# A minibinder at the Asp-Ser-Leu motif of an Ideonella sakaiensis carrier domain

A serine marks this site, set in the Asp-Ser-Leu motif where carrier domains typically receive their phosphopantetheine arm. The target is a carrier domain-containing protein from Ideonella sakaiensis, and the binder is a 94-residue miniprotein. All structures and outcomes here are predictions from models, untested by experiment.

Target sequence: METARAWLDRVAEEDFGAGLAGLPEDAKLRDHGLDSLDVLELTMAVEDAFGCEIDDAEVGDIDNVTVGRMLDLLERHAGLRRA

Starting binder: MEEEEEDFEEFVKFLKDIGAKGPSSKNEFKQKLIIELLQEFIDKENDEEIRFQYEKALNIFEKYGPKFDAKRISLLLSVVKDEAKEVIEKKKKQ

Structure prediction before any mutation:
Amino acid sequence: METARAWLDRVAEEDFGAGLAGLPEDAKLRDHGLDSLDVLELTMAVEDAFGCEIDDAEVGDIDNVTVGRMLDLLERHAGLRRA
Amino acid sequence: MEEEEEDFEEFVKFLKDIGAKGPSSKNEFKQKLIIELLQEFIDKENDEEIRFQYEKALNIFEKYGPKFDAKRISLLLSVVKDEAKEVIEKKKKQ
């Protein structure tokens, strides 16, 4: 079973070409190769992969989504261990 | 430039309207219409960087269309509009 961190790092690399491995949780995705459309797509990829619905309000301001926010969403909605 | 932004804003408003209306049984028709209209914008756009943003939005919509309600459509279109606007502003500054 993948952790939330492993899932995020793998999908970002495989599907978006973005290297998130090793980044602190307060790192903004937009600063590391994922523009706002990519971040929107990433949240929808979580919904699709785990059969869940994530309210847009939980994501917050899409330009400021961090690694930690994505881990929170994965823990809450996909039930994965954080790391 | 101003005329292109107004055309896109009218298009965004129209798509939000389509997404908000009708029973769920007509979602496939609405999705096809949205795809066709986005494709028209892609076909008319001569700037490769701006066209790329529209193509990303279309790809997302095609892949996840069943998950798009009116609010999510609005979000997608607002994000792509802002990304395209940043491209335009960068080109003004060289």

On the target, that serine, Ser36, begins a helix exposing hydrophobic Leu37, Leu40 and Met44, flanked by acidic side chains. The binder meets this surface with its third and fourth helices and the loop between them.

## p.Phe68Met

Binder Phe68, in that loop, rests against target Met44. With methionine here, predicted affinity increases, and the variant becomes the best design so far. Met68 keeps the same partner, so the flexible chain may simply fit better than a rigid ring.

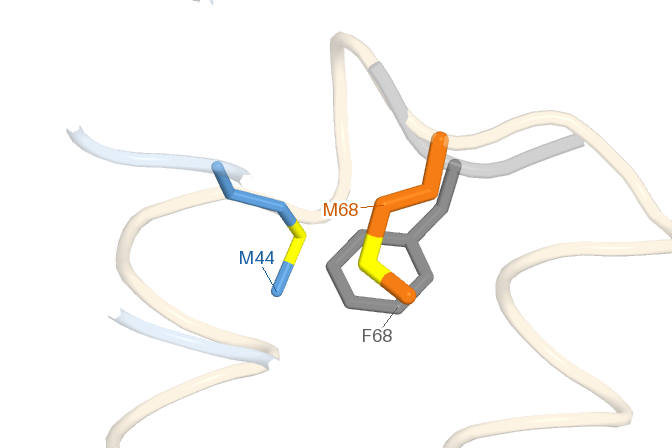
The p.Phe68Met replacement beside target Met44, with the old side chain gray, the new one orange and target residues blue. In every panel, a dashed line is a polar contact in that particular model; the text counts only contacts that most of the models share.

## p.Leu75Tyr and p.Leu76Phe

In the binder's fourth helix, Leu75 touches target Leu40 and Asp56, while Leu76 touches Leu40. Making both aromatic gives a better predicted binder, and both replacements are kept. The old contacts persist, Tyr75 adds target Ile62, and Phe76 adds Leu37. The rings probably cover more hydrophobic surface, though this variant cannot divide the credit.

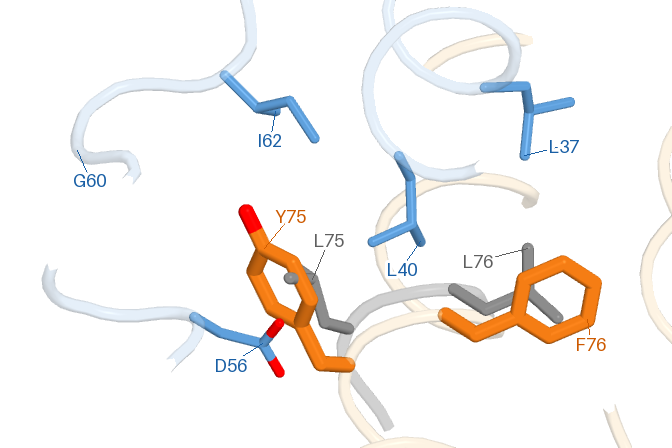
The p.Leu75Tyr and p.Leu76Phe replacements with target Leu37, Leu40, Asp56, Gly60 and Ile62.

## p.Lys56Tyr and p.Arg72Lys

Binder Lys56 forms salt bridges with target Asp35 and Asp38 and leans on Leu37. Binder Arg72 pairs with target Glu47 and Asp56 and hydrogen-bonds to the Ile54 backbone. With tyrosine and lysine in their respective places, computed binding goes down sharply. The complex cannot be modelled reliably; losing Lys56's charge, Arg72's guanidinium group, or both could be responsible.

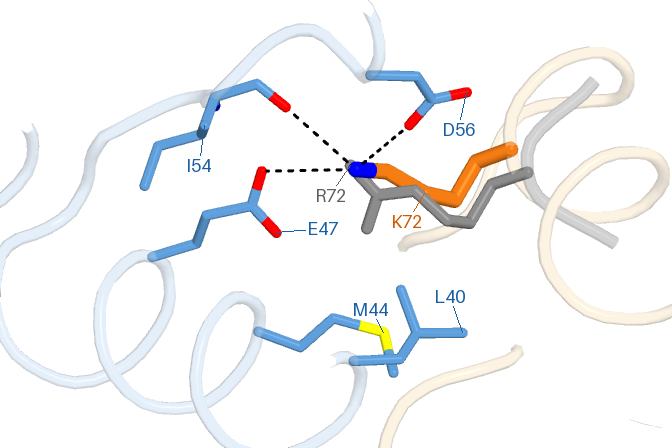
The p.Arg72Lys replacement with target Leu40, Met44, Glu47, Ile54 and Asp56.

## p.Arg72His

Here binder Arg72 alone changes, giving histidine the position facing target Glu47, Ile54 and Asp56. The variant ranks far lower than the best design so far. His72 only grazes those residues. Shorter and mostly uncharged, it presumably cannot span the two carboxylates and the backbone carbonyl.

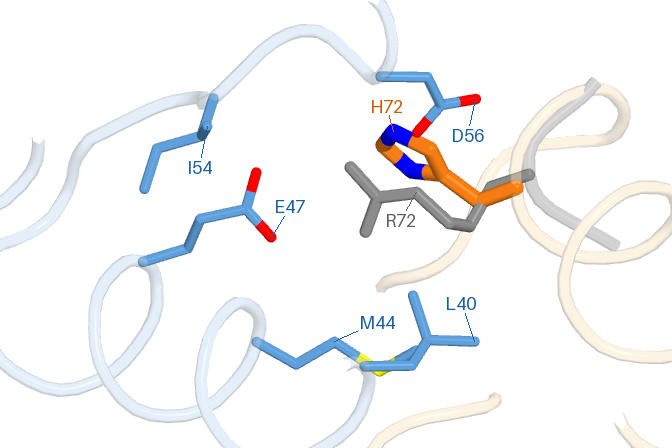
The p.Arg72His replacement with target Leu40, Met44, Glu47, Ile54 and Asp56.

## p.Arg72His and p.Phe76Ile

The same histidine is combined with isoleucine at binder Phe76, whose ring lies across target Leu37 and Leu40. This pair underperforms badly in silico. No trustworthy binding arrangement emerges, and since histidine alone is so costly, the isoleucine's effect is unclear.

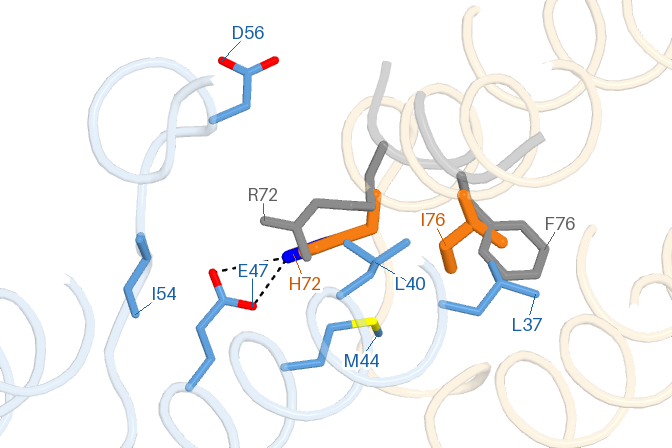
The p.Arg72His and p.Phe76Ile replacements with target Leu37, Leu40, Met44, Glu47, Ile54 and Asp56.

## p.Glu83Tyr

Binder Glu83 hydrogen-bonds to target Ser36, including its backbone, while sitting near the like charges of Asp35 and Asp63. With tyrosine, predicted affinity decreases. Tyr83 hydrogen-bonds to target Asp35 and touches Leu37 but gives up Ser36. A carboxylate suits the exposed backbone amides at the start of a helix, which may outweigh the nearby repulsion.

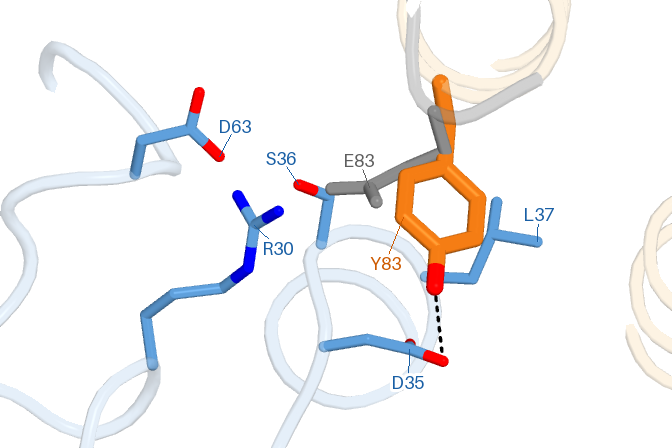
The p.Glu83Tyr replacement with target Arg30, Asp35, Ser36, Leu37 and Asp63.

## p.Tyr64Phe

Tyr64, on the binder's third helix, lies along target Glu41, Met44 and Asp48. Removing its hydroxyl leaves computed binding about the same, and tyrosine stays. Phe64 touches target Met44, Ala45 and Asp48, suggesting that the ring does most of the work.

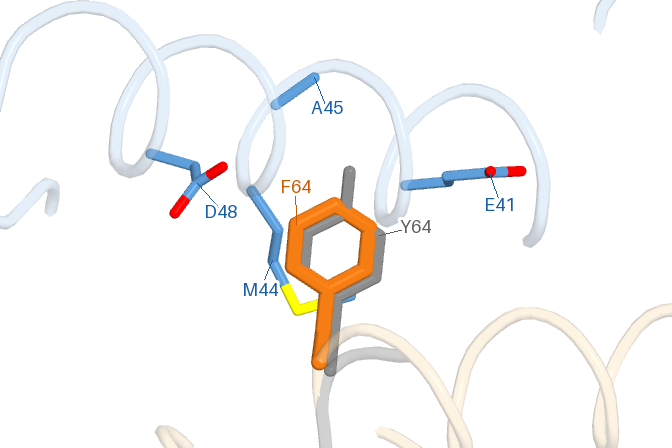
The p.Tyr64Phe replacement with target Glu41, Met44, Ala45 and Asp48.

## p.Phe76Leu

Binder Phe76, spanning target Leu37 and Leu40, reverts to leucine while Tyr75 remains. The result is a poorer predicted binder. Leu76 reaches only Leu40. This isolates a contribution from the phenylalanine, probably its coverage of both target leucines.

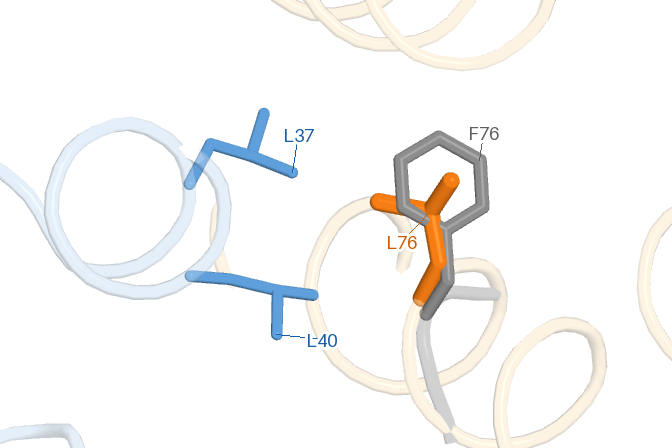
The p.Phe76Leu replacement with target Leu37 and Leu40.

## p.Phe76Tyr

This replacement adds a hydroxyl to the binder ring covering target Leu37 and Leu40. Predicted affinity decreases steeply. Tyr76 retains only Leu40, and binder Tyr75 loses target Ile62. A polar tip may be hard to accommodate in this hydrophobic patch, displacing the ring and its neighbors.

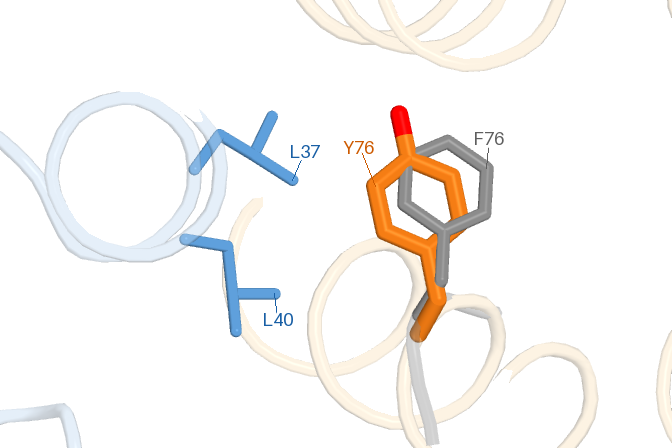
The p.Phe76Tyr replacement with target Leu37 and Leu40.

## p.Gln53Val and p.Pro66Ser

In the binder's third helix, Gln53 only brushes target Asp35 and Leu37, and Pro66 has no lasting contact with the target. With valine and serine, respectively, the variant outperforms the best design so far in silico and takes its place. Contacts do not explain this: Val53 just skims target Leu37, and Ser66 finds no steady partner. Removing a helical proline might help the binder's fold, but neither replacement is tried alone.

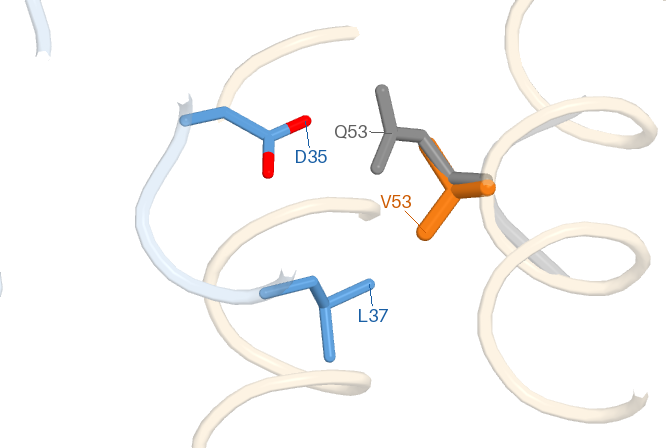
The p.Gln53Val replacement with target Asp35 and Leu37.

## p.Arg72Ala

Alanine trims away the binder side chain linking target Glu47, Ile54 and Asp56. Computed binding goes down by a wide margin. Ala72 makes no persistent contact, and a new salt bridge from binder Lys71 to target Asp55 does not compensate. A nearby positive charge is apparently no substitute for the arginine's geometry.

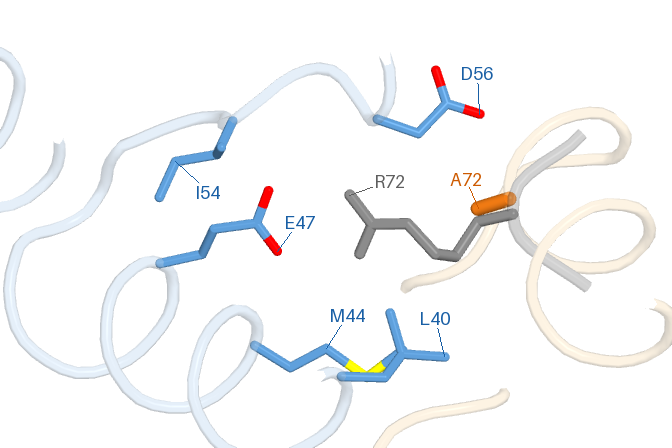
The p.Arg72Ala replacement with target Leu40, Met44, Glu47, Ile54 and Asp56.

## p.Val53Met and p.Phe76Gln

Binder Val53, at the fringe of target Leu37, becomes methionine, and Phe76, over Leu37 and Leu40, becomes glutamine. The pair ranks much lower. Met53 remains peripheral, while Gln76 touches only Leu40. A polar amide on the hydrophobic patch is the likelier cause, although the methionine cannot be cleared.

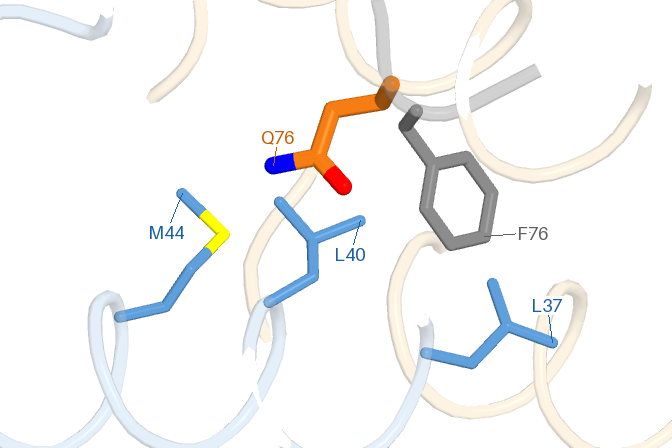
The p.Phe76Gln replacement with target Leu37, Leu40 and Met44.

## p.Ile60Met and p.Glu83His

Binder Ile60 contacts target Leu37 and Glu41. Binder Glu83 hydrogen-bonds to target Ser36 and, in the best design so far, forms a salt bridge with Arg30. Substituting methionine and histidine, respectively, makes a poorer predicted binder. Met60 trades Leu37 for Leu40, and His83 hydrogen-bonds to Asp35 while abandoning Ser36 and Arg30. The resemblance to Tyr83 points toward the lost carboxylate, but either replacement may contribute.

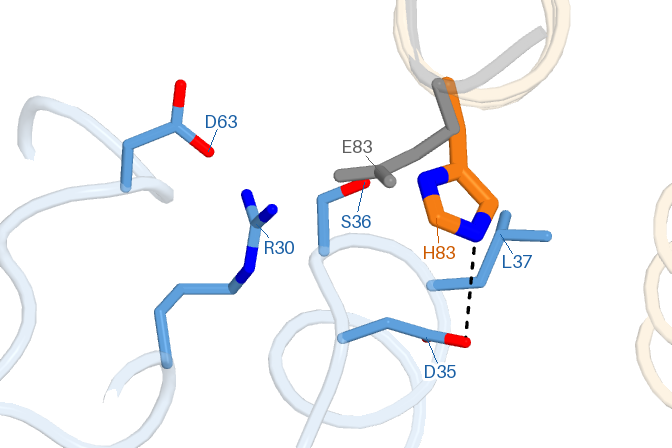
The p.Glu83His replacement with target Arg30, Asp35, Ser36, Leu37 and Asp63.

## p.Tyr64Glu and p.Phe76Met

Glutamate replaces binder Tyr64, which now covers target Glu41, Met44, Ala45 and Asp48, and methionine replaces Phe76 over Leu37 and Leu40. Predicted affinity decreases greatly. Met76 still reaches both leucines, whereas Glu64 holds only Met44 and brings negative charge close to Asp48. Repulsion and lost ring contact are plausible causes, though the methionine may share the blame.

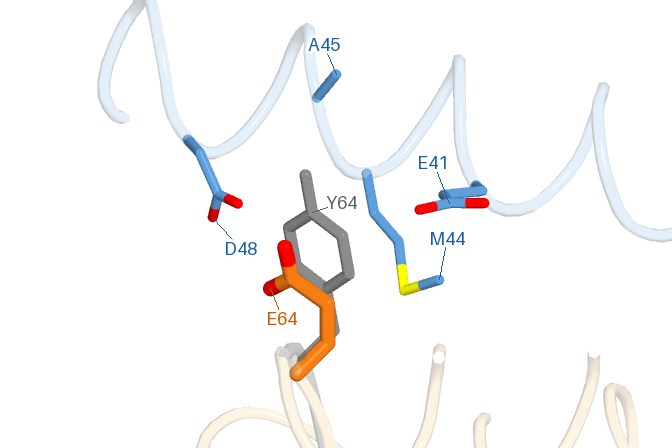
The p.Tyr64Glu replacement with target Glu41, Met44, Ala45 and Asp48.

## p.Ile60Leu and p.Val79Leu

Binder Ile60 sits against target Leu37 and Glu41, and Val79 against Ser36 and Leu37. With leucine at both positions, the variant ranks about level and is not carried forward. Leu60 keeps the same partners. Leu79 exchanges Leu37 for Leu40 and Ile62, while binder Tyr75 loses Leu40, so the hydrophobic contact seems merely redistributed.

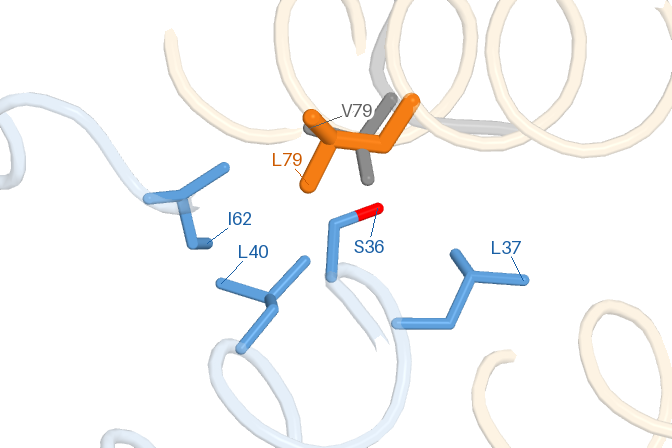
The p.Val79Leu replacement with target Ser36, Leu37, Leu40 and Ile62.

## p.Val53Ala and p.Arg72His

Alanine takes over from binder Val53, which skims target Leu37, and histidine from Arg72, the partner of target Glu47, Ile54 and Asp56. In silico, the combination underperforms severely. Ala53 stays marginal, and His72 makes only glancing contact with target Glu53. Loss of the arginine is probably explanation enough.

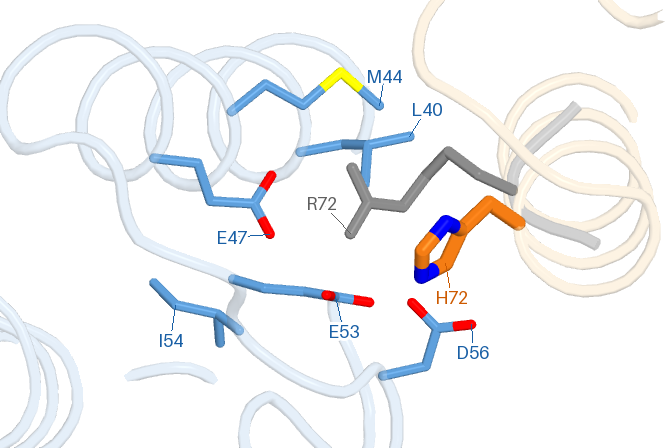
The p.Arg72His replacement with target Leu40, Met44, Glu47, Glu53, Ile54 and Asp56.

## p.Val79Phe

Binder Val79, next to target Ser36 and Leu37, is enlarged to phenylalanine. Computed binding goes down. Phe79 keeps Ser36 and reaches Ile62, but it leaves Leu37, and binder Tyr75 loses Ile62. The two rings may be competing for the same space.

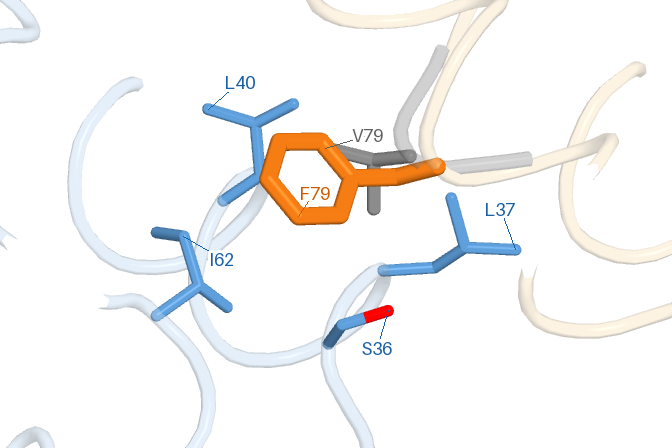
The p.Val79Phe replacement with target Ser36, Leu37, Leu40 and Ile62.

## The resulting design

The best design overall carries p.Gln53Val, p.Pro66Ser, p.Phe68Met, p.Leu75Tyr and p.Leu76Phe. It ranks far higher than the starting binder, and its interface is predicted with confidence.

Final binder: MEEEEEDFEEFVKFLKDIGAKGPSSKNEFKQKLIIELLQEFIDKENDEEIRFVYEKALNIFEKYGSKMDAKRISYFLSVVKDEAKEVIEKKKKQ

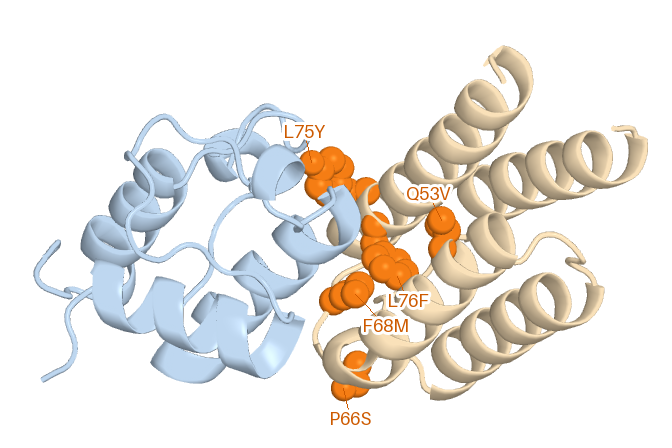
The whole final complex, with the target pale blue, the binder pale orange and side chains that differ from the start as orange spheres.

## What the target wants from a binder

The predictions favor a hydrophobic center held between precise polar contacts. Over target Leu37 and Leu40, they prefer phenylalanine at binder position 76, where leucine seems too small and a polar group poorly tolerated. Beside it, the favored design extends Tyr75 to target Ile62 and keeps a modest aliphatic residue at 79, avoiding another ring. Binder Ile60 and Val80 complete the cover of Leu37. Target Met44 is best served by methionine at binder position 68, along with an aromatic ring at 64, whose hydroxyl appears optional.

Around that center, the predictions favor arginine at binder position 72, joining target Glu47, Asp56 and the Ile54 backbone; every variant lacking it ranks far lower. They also favor glutamate at 83, facing target Ser36 and Arg30. Binder Lys56 pairs with target Asp35 and Asp38, and Lys67 with Asp48, although neither lysine is varied alone. Val53 and Ser66 are favored as a pair, for reasons the contacts leave open. The models argue against shortening the arginine or giving up the carboxylate at Ser36 and, less certainly, against placing an acid beside target Asp48.